Scientist: What surface does the binder cover on this target, the 3-oxoacyl-[acyl-carrier protein] reductase from Bacillaceae?

The target sequence is: MVDHTEEEWEQMIKGNLDAVFHLLKLTVPAMRSQQFGRIVNYGFQSANTAAGWINRAAFSAAKVGLVSLTKSIAYEEAEHGITANMVCPGDIIGEMKEATILESRKKHDPYTPIGRSGTGEDIARMVLFFCENKSDMITGTVVDVNGGLDVIHQQRK

The starting nanobody is: QVQLVESGGGSVQAGGSLRLSCAASGSIFRIIVMGWYRQAPGKQRELVAAIFLADKTFYADFVKGRFTISRDNAKNTVYLQMNSLKPEDTAVYYCKAFLITPENLDSIDYYWGQGTQVTVSS

Folding the sequences together gives this model.
Amino acid sequence: MVDHTEEEWEQMIKGNLDAVFHLLKLTVPAMRSQQFGRIVNYGFQSANTAAGWINRAAFSAAKVGLVSLTKSIAYEEAEHGITANMVCPGDIIGEMKEATILESRKKHDPYTPIGRSGTGEDIARMVLFFCENKSDMITGTVVDVNGGLDVIHQQRK
Amino acid sequence: QVQLVESGGGSVQAGGSLRLSCAASGSIFRIIVMGWYRQAPGKQRELVAAIFLADKTFYADFVKGRFTISRDNAKNTVYLQMNSLKPEDTAVYYCKAFLITPENLDSIDYYWGQGTQVTVSS
């Protein structure tokens, strides 16, 4: 953490927390007018439990703050037909952000319990589900989409 | 590295028209939203209009069909056509953009223009 420049800190807060706040101020009035809205924010693996991230403290701090903002908006705006949820990807490495699930299945990933890397398609399918008209009961939820990472308590041996 | 440059402001008589332009330049991967805000002396800055990726538009209630927002994706430029101008439309108009840069594909960033004065005399 102490090796982060002040500029790196400020940029992570601006891009991962402040920008979302400002975008919501722009968009929520229109959603209220329509009595319908779907907000899906991006977090990171275990953001809902306030996890830290080695060498990325500013990023993880901003995203943990965004978890709280997501839940506040979810509660406050529910009466207007607006839901707010967060999707937390696991490790999606470089080229896999634009890969399909079929492409990912061709590459073994022993680090992920299901045996493959996550992809942008994995995340997009969850986003689309949250955006459905019938998904109105789902709000204030933070969901990990990571193929089974972080679901087990690790014991030291 | 991203700059927003506004143009088209000026003075006009009530009932007249102005067209504001805002061009975004620099290292840009994707523009998410562009919009216009205004600030009259002693007032808070307020949203006027915004345009989203699928050309979905939003207008503040006080616009009442008098203004039209549009964009030219090839030029990364947003326009505000302002018709039937009233003295109460006098303000500094600011362009704002939410966008993604190639340097940080995981984050949305935002930028303001410097503002352009619109003065509507009776």
């Amino acid at each position: 953490m102490v090796d982060h420049t002040e500029e790196e800190w400020e940029q992570m807060i601006k891009g991962n927390l402040d920008a979302v706040f400002h975008l919501l101020k722009l968009t929520v009035p229109a959603m209220r007018s329509q009595q319908f809205g779907r907000i899906v924010n991006y977090g990171f693996q275990s953001a809902n439990t306030a996890a830290g991230w080695i060498n990325r403290a500013a990023f993880s701090a901003a995203k943990v703050g965004l978890v709280s903002l997501t839940k506040s908006i979810a509660y406050e705006e529910a009466e207007h037909g607006i839901t707010a949820n967060m999707v937390c990807p696991g490790d999606i490495i470089g080229e896999m952000k634009e890969a399909t699930i079929l492409e990912s299945r061709k590459k073994h990933d022993p680090y992920t319990p299901i045996g493959r890397s996550g992809t942008g398609e994995d995340i997009a399918r969850m986003v689309l589900f949250f955006c459905e008209n019938k998904s109105d009961m789902i709000t204030g939820t933070v969901v990990d989409v990571n193929g089974g990472l972080d679901v087990i308590h690790q014991q030291r041996k | 590295q991203v700059q927003l440059v506004e143009s088209g402001g000026g003075s006009v008589q009530a009932g007249g028209s102005l067209r504001l332009s805002c061009a975004a330049s620099g290292s840009i991967f994707r523009i998410i939203v562009m919009g216009w805000y205004r600030q009259a002396p002693g007032k808070q800055r307020e949203l006027v209009a915004a345009i989203f990726l699928a050309d979905k538009t939003f207008y503040a209630d006080f616009v009442k069909g008098r203004f039209t927002i549009s964009r030219d994706n090839a030029k990364n430029t947003v326009y505000l056509q302002m018709n039937s101008l009233k003295p109460e439309d006098t303000a500094v108009y600011y362009c704002k953009a939410f966008l993604i840069t190639p340097e940080n594909l995981d984050s949305i960033d935002y930028y303001w223009g410097q503002g352009t004065q619109v003065t509507v005399s009776s």

Colleague: It covers a mostly helical patch, running from the target's Lys14 through Ala19 and His22 to Leu26 and Thr27. Numbering is sequential along each chain, not an antibody scheme. All structures and binding outcomes here are computed rather than measured.

Scientist: What does S107F/Y110G, in CDR3, do to the starting design?

Colleague: It is predicted to weaken binding, and no reliable pose emerges. The binder's Ser107 ordinarily rests on the target's Gly15 and hydrogen-bonds to Asn16, while its Tyr110 lies against the target's Lys14, Asp18, Ala19 and His22. Added bulk at one position or the missing ring at the other could be responsible.

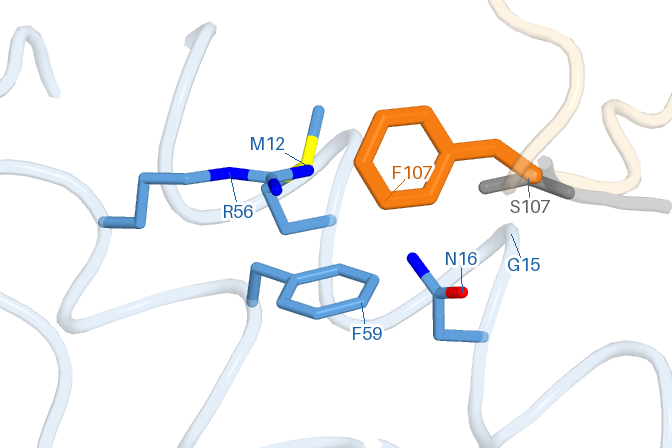
S107F near Gly15 and Asn16, with the old side chain gray, the new one orange and target residues blue. Here and below, any dashes link polar atoms that lie close in one sampled model; only those that persist from model to model count as bonds in the text.

Scientist: And K56Y/I108N, in CDR2 and CDR3?

Colleague: That design is expected to be a weaker binder, with its placement uncertain. The binder's Lys56 only grazes the target's Gln34, whereas Ile108 sits on the target's Ala19 and makes a backbone-to-backbone hydrogen bond with Gly15. Polar asparagine may suit the alanine's methyl group poorly, though the substitutions aren't separated.

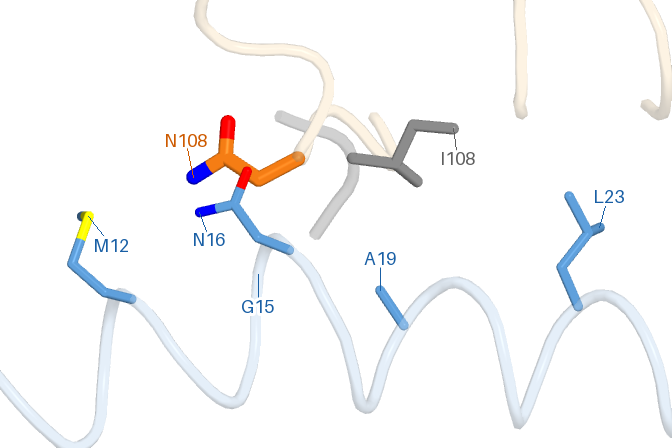
I108N beside the target's Gly15, Asn16 and Ala19.

Scientist: What about S107G alone?

Colleague: Predicted binding is essentially unchanged, so the start remains the running best. Glycine has no hydroxyl and just brushes the target's Gly15 and Asn16. The binder also loses Val33's contact with the target's Leu23, and Asp109's packing and salt bridge with Lys14. Apparently these contacts are dispensable here.

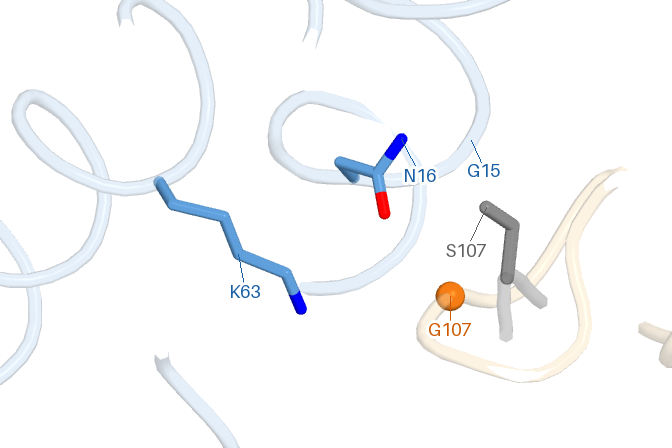
S107G next to the target's Gly15 and Asn16.

Scientist: How does V33A/D109E/Y110S, in CDR1 and CDR3, compare?

Colleague: It is predicted to destabilize the complex, leaving no dependable pose. It shortens the valine that meets the target's Leu23, lengthens the acid paired with Lys14, and removes the tyrosine that hydrogen-bonds to His22. Since the first two contacts seem dispensable, I suspect the tyrosine, but this design can't establish that.

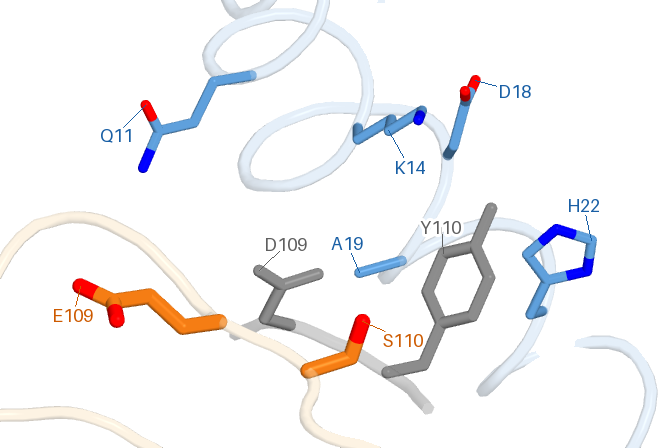
Y110S and D109E near the target's Lys14, Asp18 and His22.

Scientist: What happens with I32L/F58N/N104D, one substitution in each CDR?

Colleague: This design is expected to be a stronger binder and becomes the running best, with all three carried forward. The binder's Phe58 lies on the target's Pro29 and Ala30; Asn58 instead hydrogen-bonds to the backbone of Leu26, as a small amide readily can. Position 32 has no lasting contact before or after, and position 104 loses a faint one with the target's Met12. The new bond is a plausible explanation, but no substitution earns sole credit.

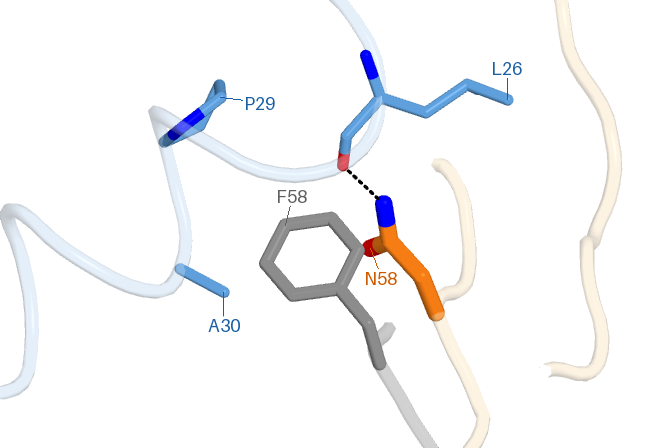
F58N by the target's Leu26, Pro29 and Ala30.

Scientist: What does K96R, at the base of CDR3, do on that background?

Colleague: It is predicted to strengthen binding and joins the running best. The binder's Lys96 hardly reaches the target's His22, while Arg96 settles against it. The charge is the same, so the gain probably comes from arginine's longer reach and flat guanidinium group, which suits a histidine ring.

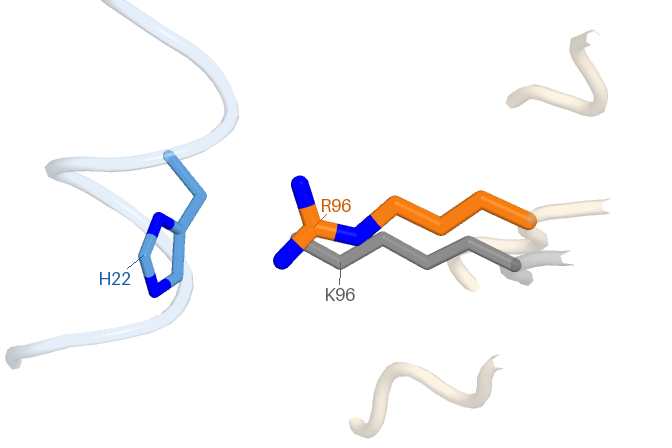
K96R alongside the target's His22.

Scientist: And D106R, farther along the loop?

Colleague: It is inferior by the score, so aspartate stays. The binder's Asp106 forms a salt bridge with the target's Lys97. Arginine gives that up, hydrogen-bonding through its backbone to the target's Lys63 and also bonding to the backbone of Gly90, while the binder's Ser107 stops resting on Gly15. A positive charge may be unwelcome near those lysines, despite the new bonds.

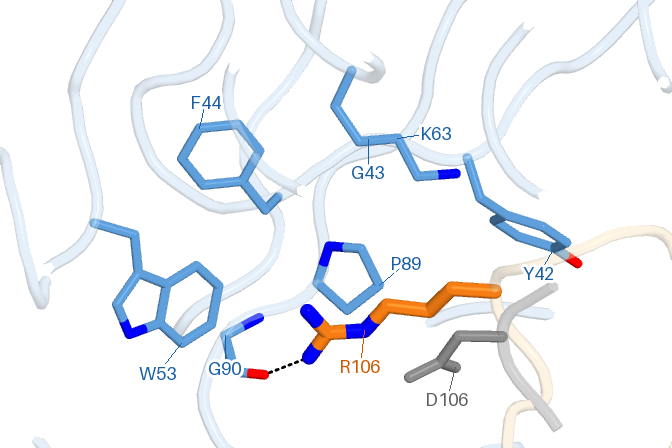
D106R among the target's Phe44, Lys63 and Gly90.

Scientist: How does I100L/S107G, both in CDR3, fare?

Colleague: The pair is predicted to stabilize the complex, and both enter the running best. Neither isoleucine nor leucine at 100 steadily touches the target. Gly107 again gives up serine's hold on the target's Gly15 and Asn16, and the binder's Asp106 loses its salt bridge with Lys97, so that bridge looks optional. The contacts don't explain the gain. S107G alone is neutral in the starting design, but the background differs, so Leu100 can't simply take the credit.

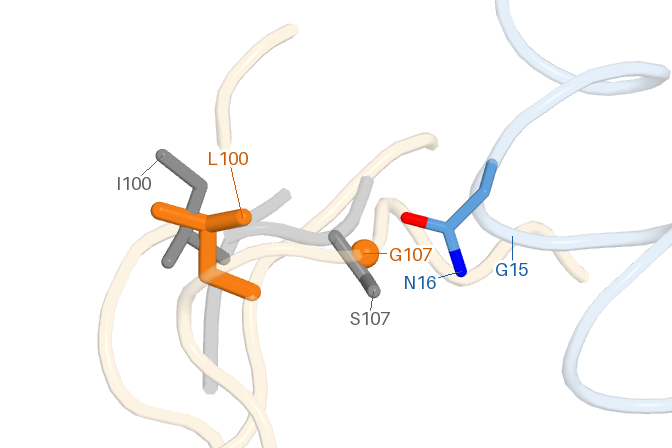
S107G and I100L, with the target's Gly15 and Asn16.

Scientist: What about F98W, also in CDR3?

Colleague: It is expected to be a much weaker binder than the running best. The binder's Phe98 nestles against the target's His22, Leu23 and Leu26, and tryptophan touches the same residues. Contacts alone therefore don't account for the drop; perhaps the larger ring fits this largely nonpolar spot badly.

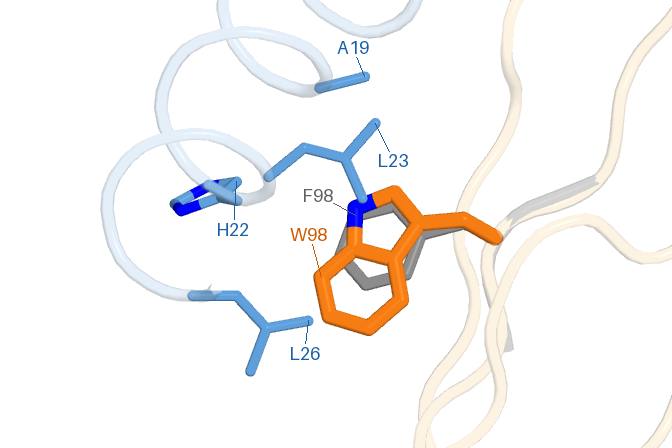
F98W against the target's His22, Leu23 and Leu26.

Scientist: And R96K/I108L/Y110D?

Colleague: That design is far inferior by the score and has no trustworthy pose. It undoes the helpful arginine at the target's His22, reshapes the side chain over Ala19, and replaces tyrosine with an acid near the target's Asp18. Charge repulsion could add to the lost packing, but the effects are entangled.

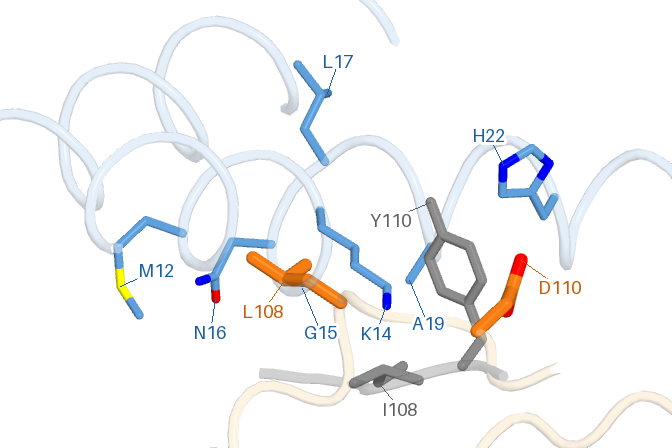
Y110D and I108L laid onto the earlier design's pose, near the target's Lys14, Ala19 and His22.

Scientist: What is the prediction for F98M/G107S/Y110K?

Colleague: It is predicted to weaken binding sharply, and the nanobody can't be placed with confidence. Serine returns at 107, where earlier designs tolerate it. Both rings that meet the target's His22 become flexible chains, and the new lysine would lie near the target's Lys14. Losing the rings is the likelier cause.

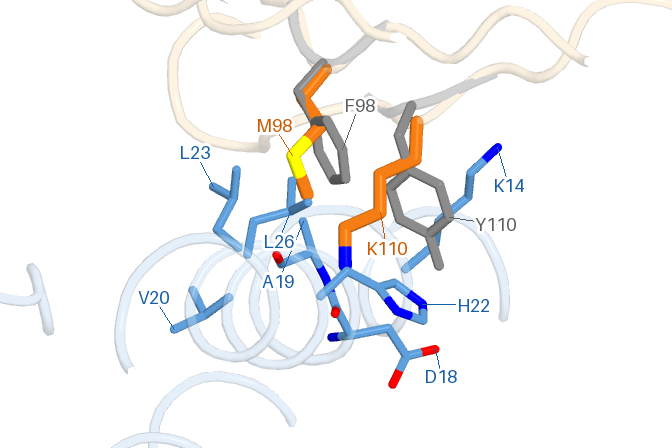
Y110K and F98M laid onto the earlier design's pose, by the target's Lys14, His22 and Leu26.

Scientist: Does L105I, in the middle of CDR3, change anything?

Colleague: It is about level by the score, and leucine is kept. The binder's Leu105 has no persistent target contact, and isoleucine merely skims the target's Lys97. Changing the branching of so peripheral a side chain seems to matter little.

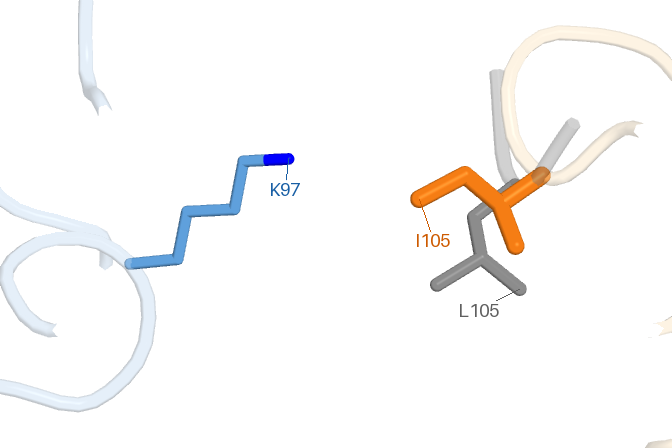
L105I near the target's Lys97.

Scientist: And P102R, in the same loop?

Colleague: Predicted binding stays much the same, so the running best stands. Neither proline nor arginine holds on to the target. Elsewhere, the binder's Asp106 gains a salt bridge with the target's Arg56, and the backbone of Gly107 bonds to the target's Asn16. Extra polar contacts need not bring a net gain, perhaps because they replace bonds to water.

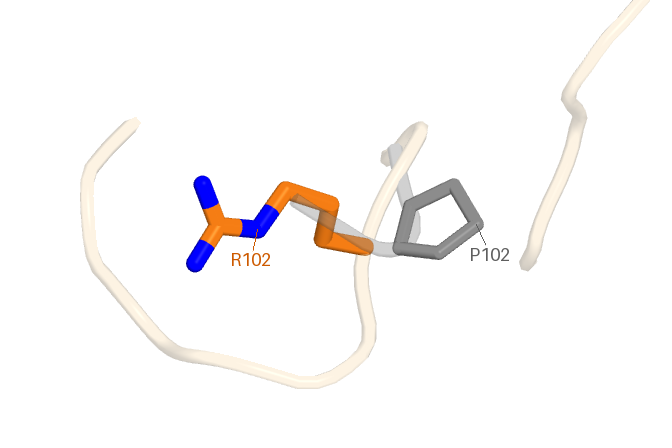
P102R, with no target residue close enough to draw.

Scientist: How about F98Y/G107S/Y110R?

Colleague: It is predicted to destabilize the complex severely, with no convincing pose. Along with restoring Ser107, it adds a hydroxyl to the ring facing the target's Leu23 and Leu26, and puts a positive charge where tyrosine meets Lys14. Either could be costly.

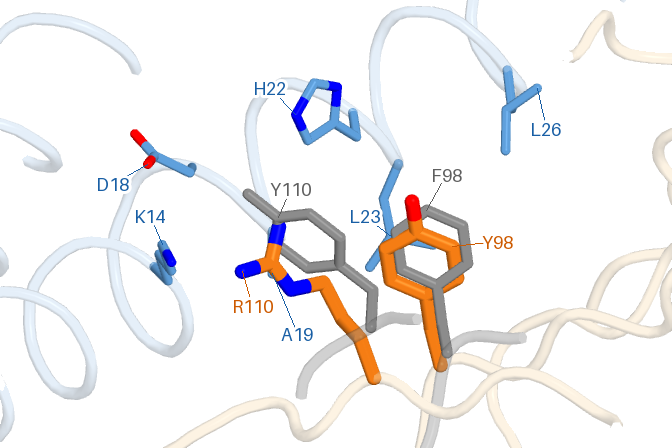
Y110R and F98Y by the target's Lys14, His22, Leu23 and Leu26.

Scientist: What does Y110L do by itself?

Colleague: This design is expected to be a far weaker binder, and its pose is unresolved. The binder's Tyr110 spans the target's Lys14, Asp18, Ala19 and His22, bonding to Lys14 through its backbone and also to His22. Leucine has neither the flat ring nor the hydroxyl, so hydrophobicity alone appears insufficient.

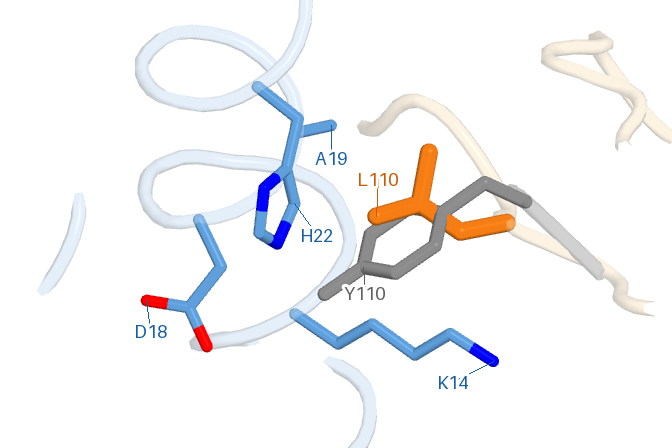
Y110L laid onto the earlier design's pose, facing the target's Lys14, Asp18, Ala19 and His22.

Scientist: And Y110S by itself?

Colleague: It is predicted to weaken binding greatly, again without a settled pose. Serine retains a hydroxyl but is probably too short to reach the target's His22 or cover the stretch from Lys14 to Ala19. Together with leucine, it suggests that this position needs tyrosine's size and shape.

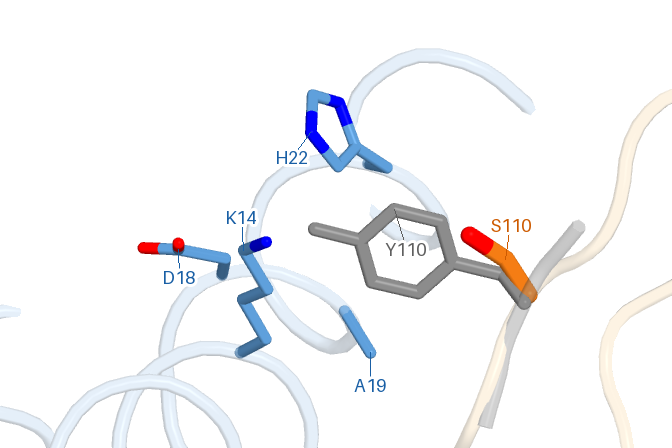
Y110S opposite the target's Lys14, Asp18, Ala19 and His22.

Scientist: What about F98L?

Colleague: It is markedly inferior by the score and yields no credible pose. Leucine is nonpolar, but offers less surface than phenylalanine to the target's His22, Leu23 and Leu26. Since larger tryptophan also fares badly, the spot seems to need a close match in shape.

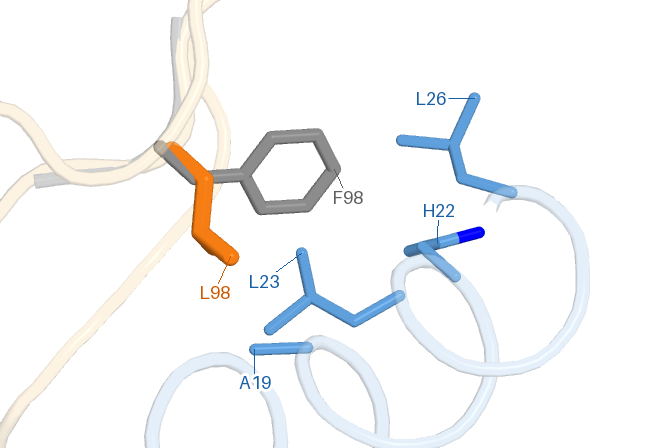
F98L laid onto the earlier design's pose, beside the target's His22, Leu23 and Leu26.

Scientist: Which design is best overall?

Colleague: The one carrying I32L/F58N/K96R/I100L/N104D/S107G. It is expected to be a much stronger binder than the start, although its predicted interface is only moderately certain.

Its sequence is: QVQLVESGGGSVQAGGSLRLSCAASGSIFRILVMGWYRQAPGKQRELVAAIFLADKTNYADFVKGRFTISRDNAKNTVYLQMNSLKPEDTAVYYCRAFLLTPEDLDGIDYYWGQGTQVTVSS

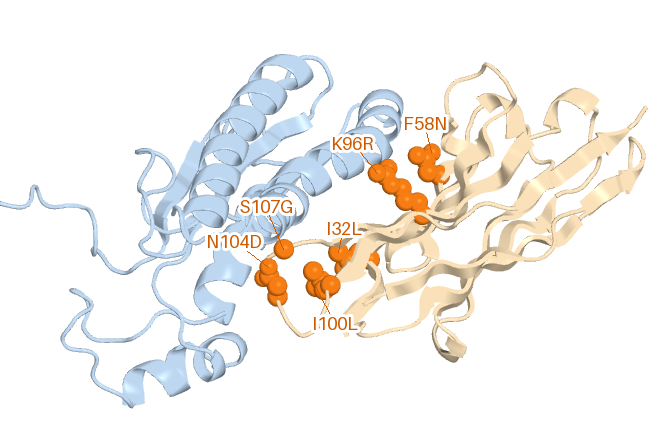
The whole final complex, with the target pale blue, the binder pale orange and side chains that differ from the start as orange spheres.

Scientist: So what does this target want from a binder?

Colleague: The predictions favor surrounding the target's His22 with the binder's Phe98, Tyr110 and Arg96: a phenyl ring that also covers Leu23 and Leu26, a hydrogen-bonding aromatic that extends to Lys14, and a long, flat-ended side chain. They also favor keeping nonpolar Ile108 over the target's Ala19, with its backbone bond to Gly15, though it only changes in combinations.

Around that core, the binder's Leu47 and Phe52 rest on the target's Leu26 and Thr27, while polar Asn58 and Asp109 hydrogen-bond to Leu26's backbone and to Gln11. Positions 102 and 105 tolerate the substitutions tried, and 107 accepts glycine or serine. The predictions argue against arginine at 106 and, above all, against resizing Phe98 or replacing Tyr110 with a small, aliphatic or charged side chain.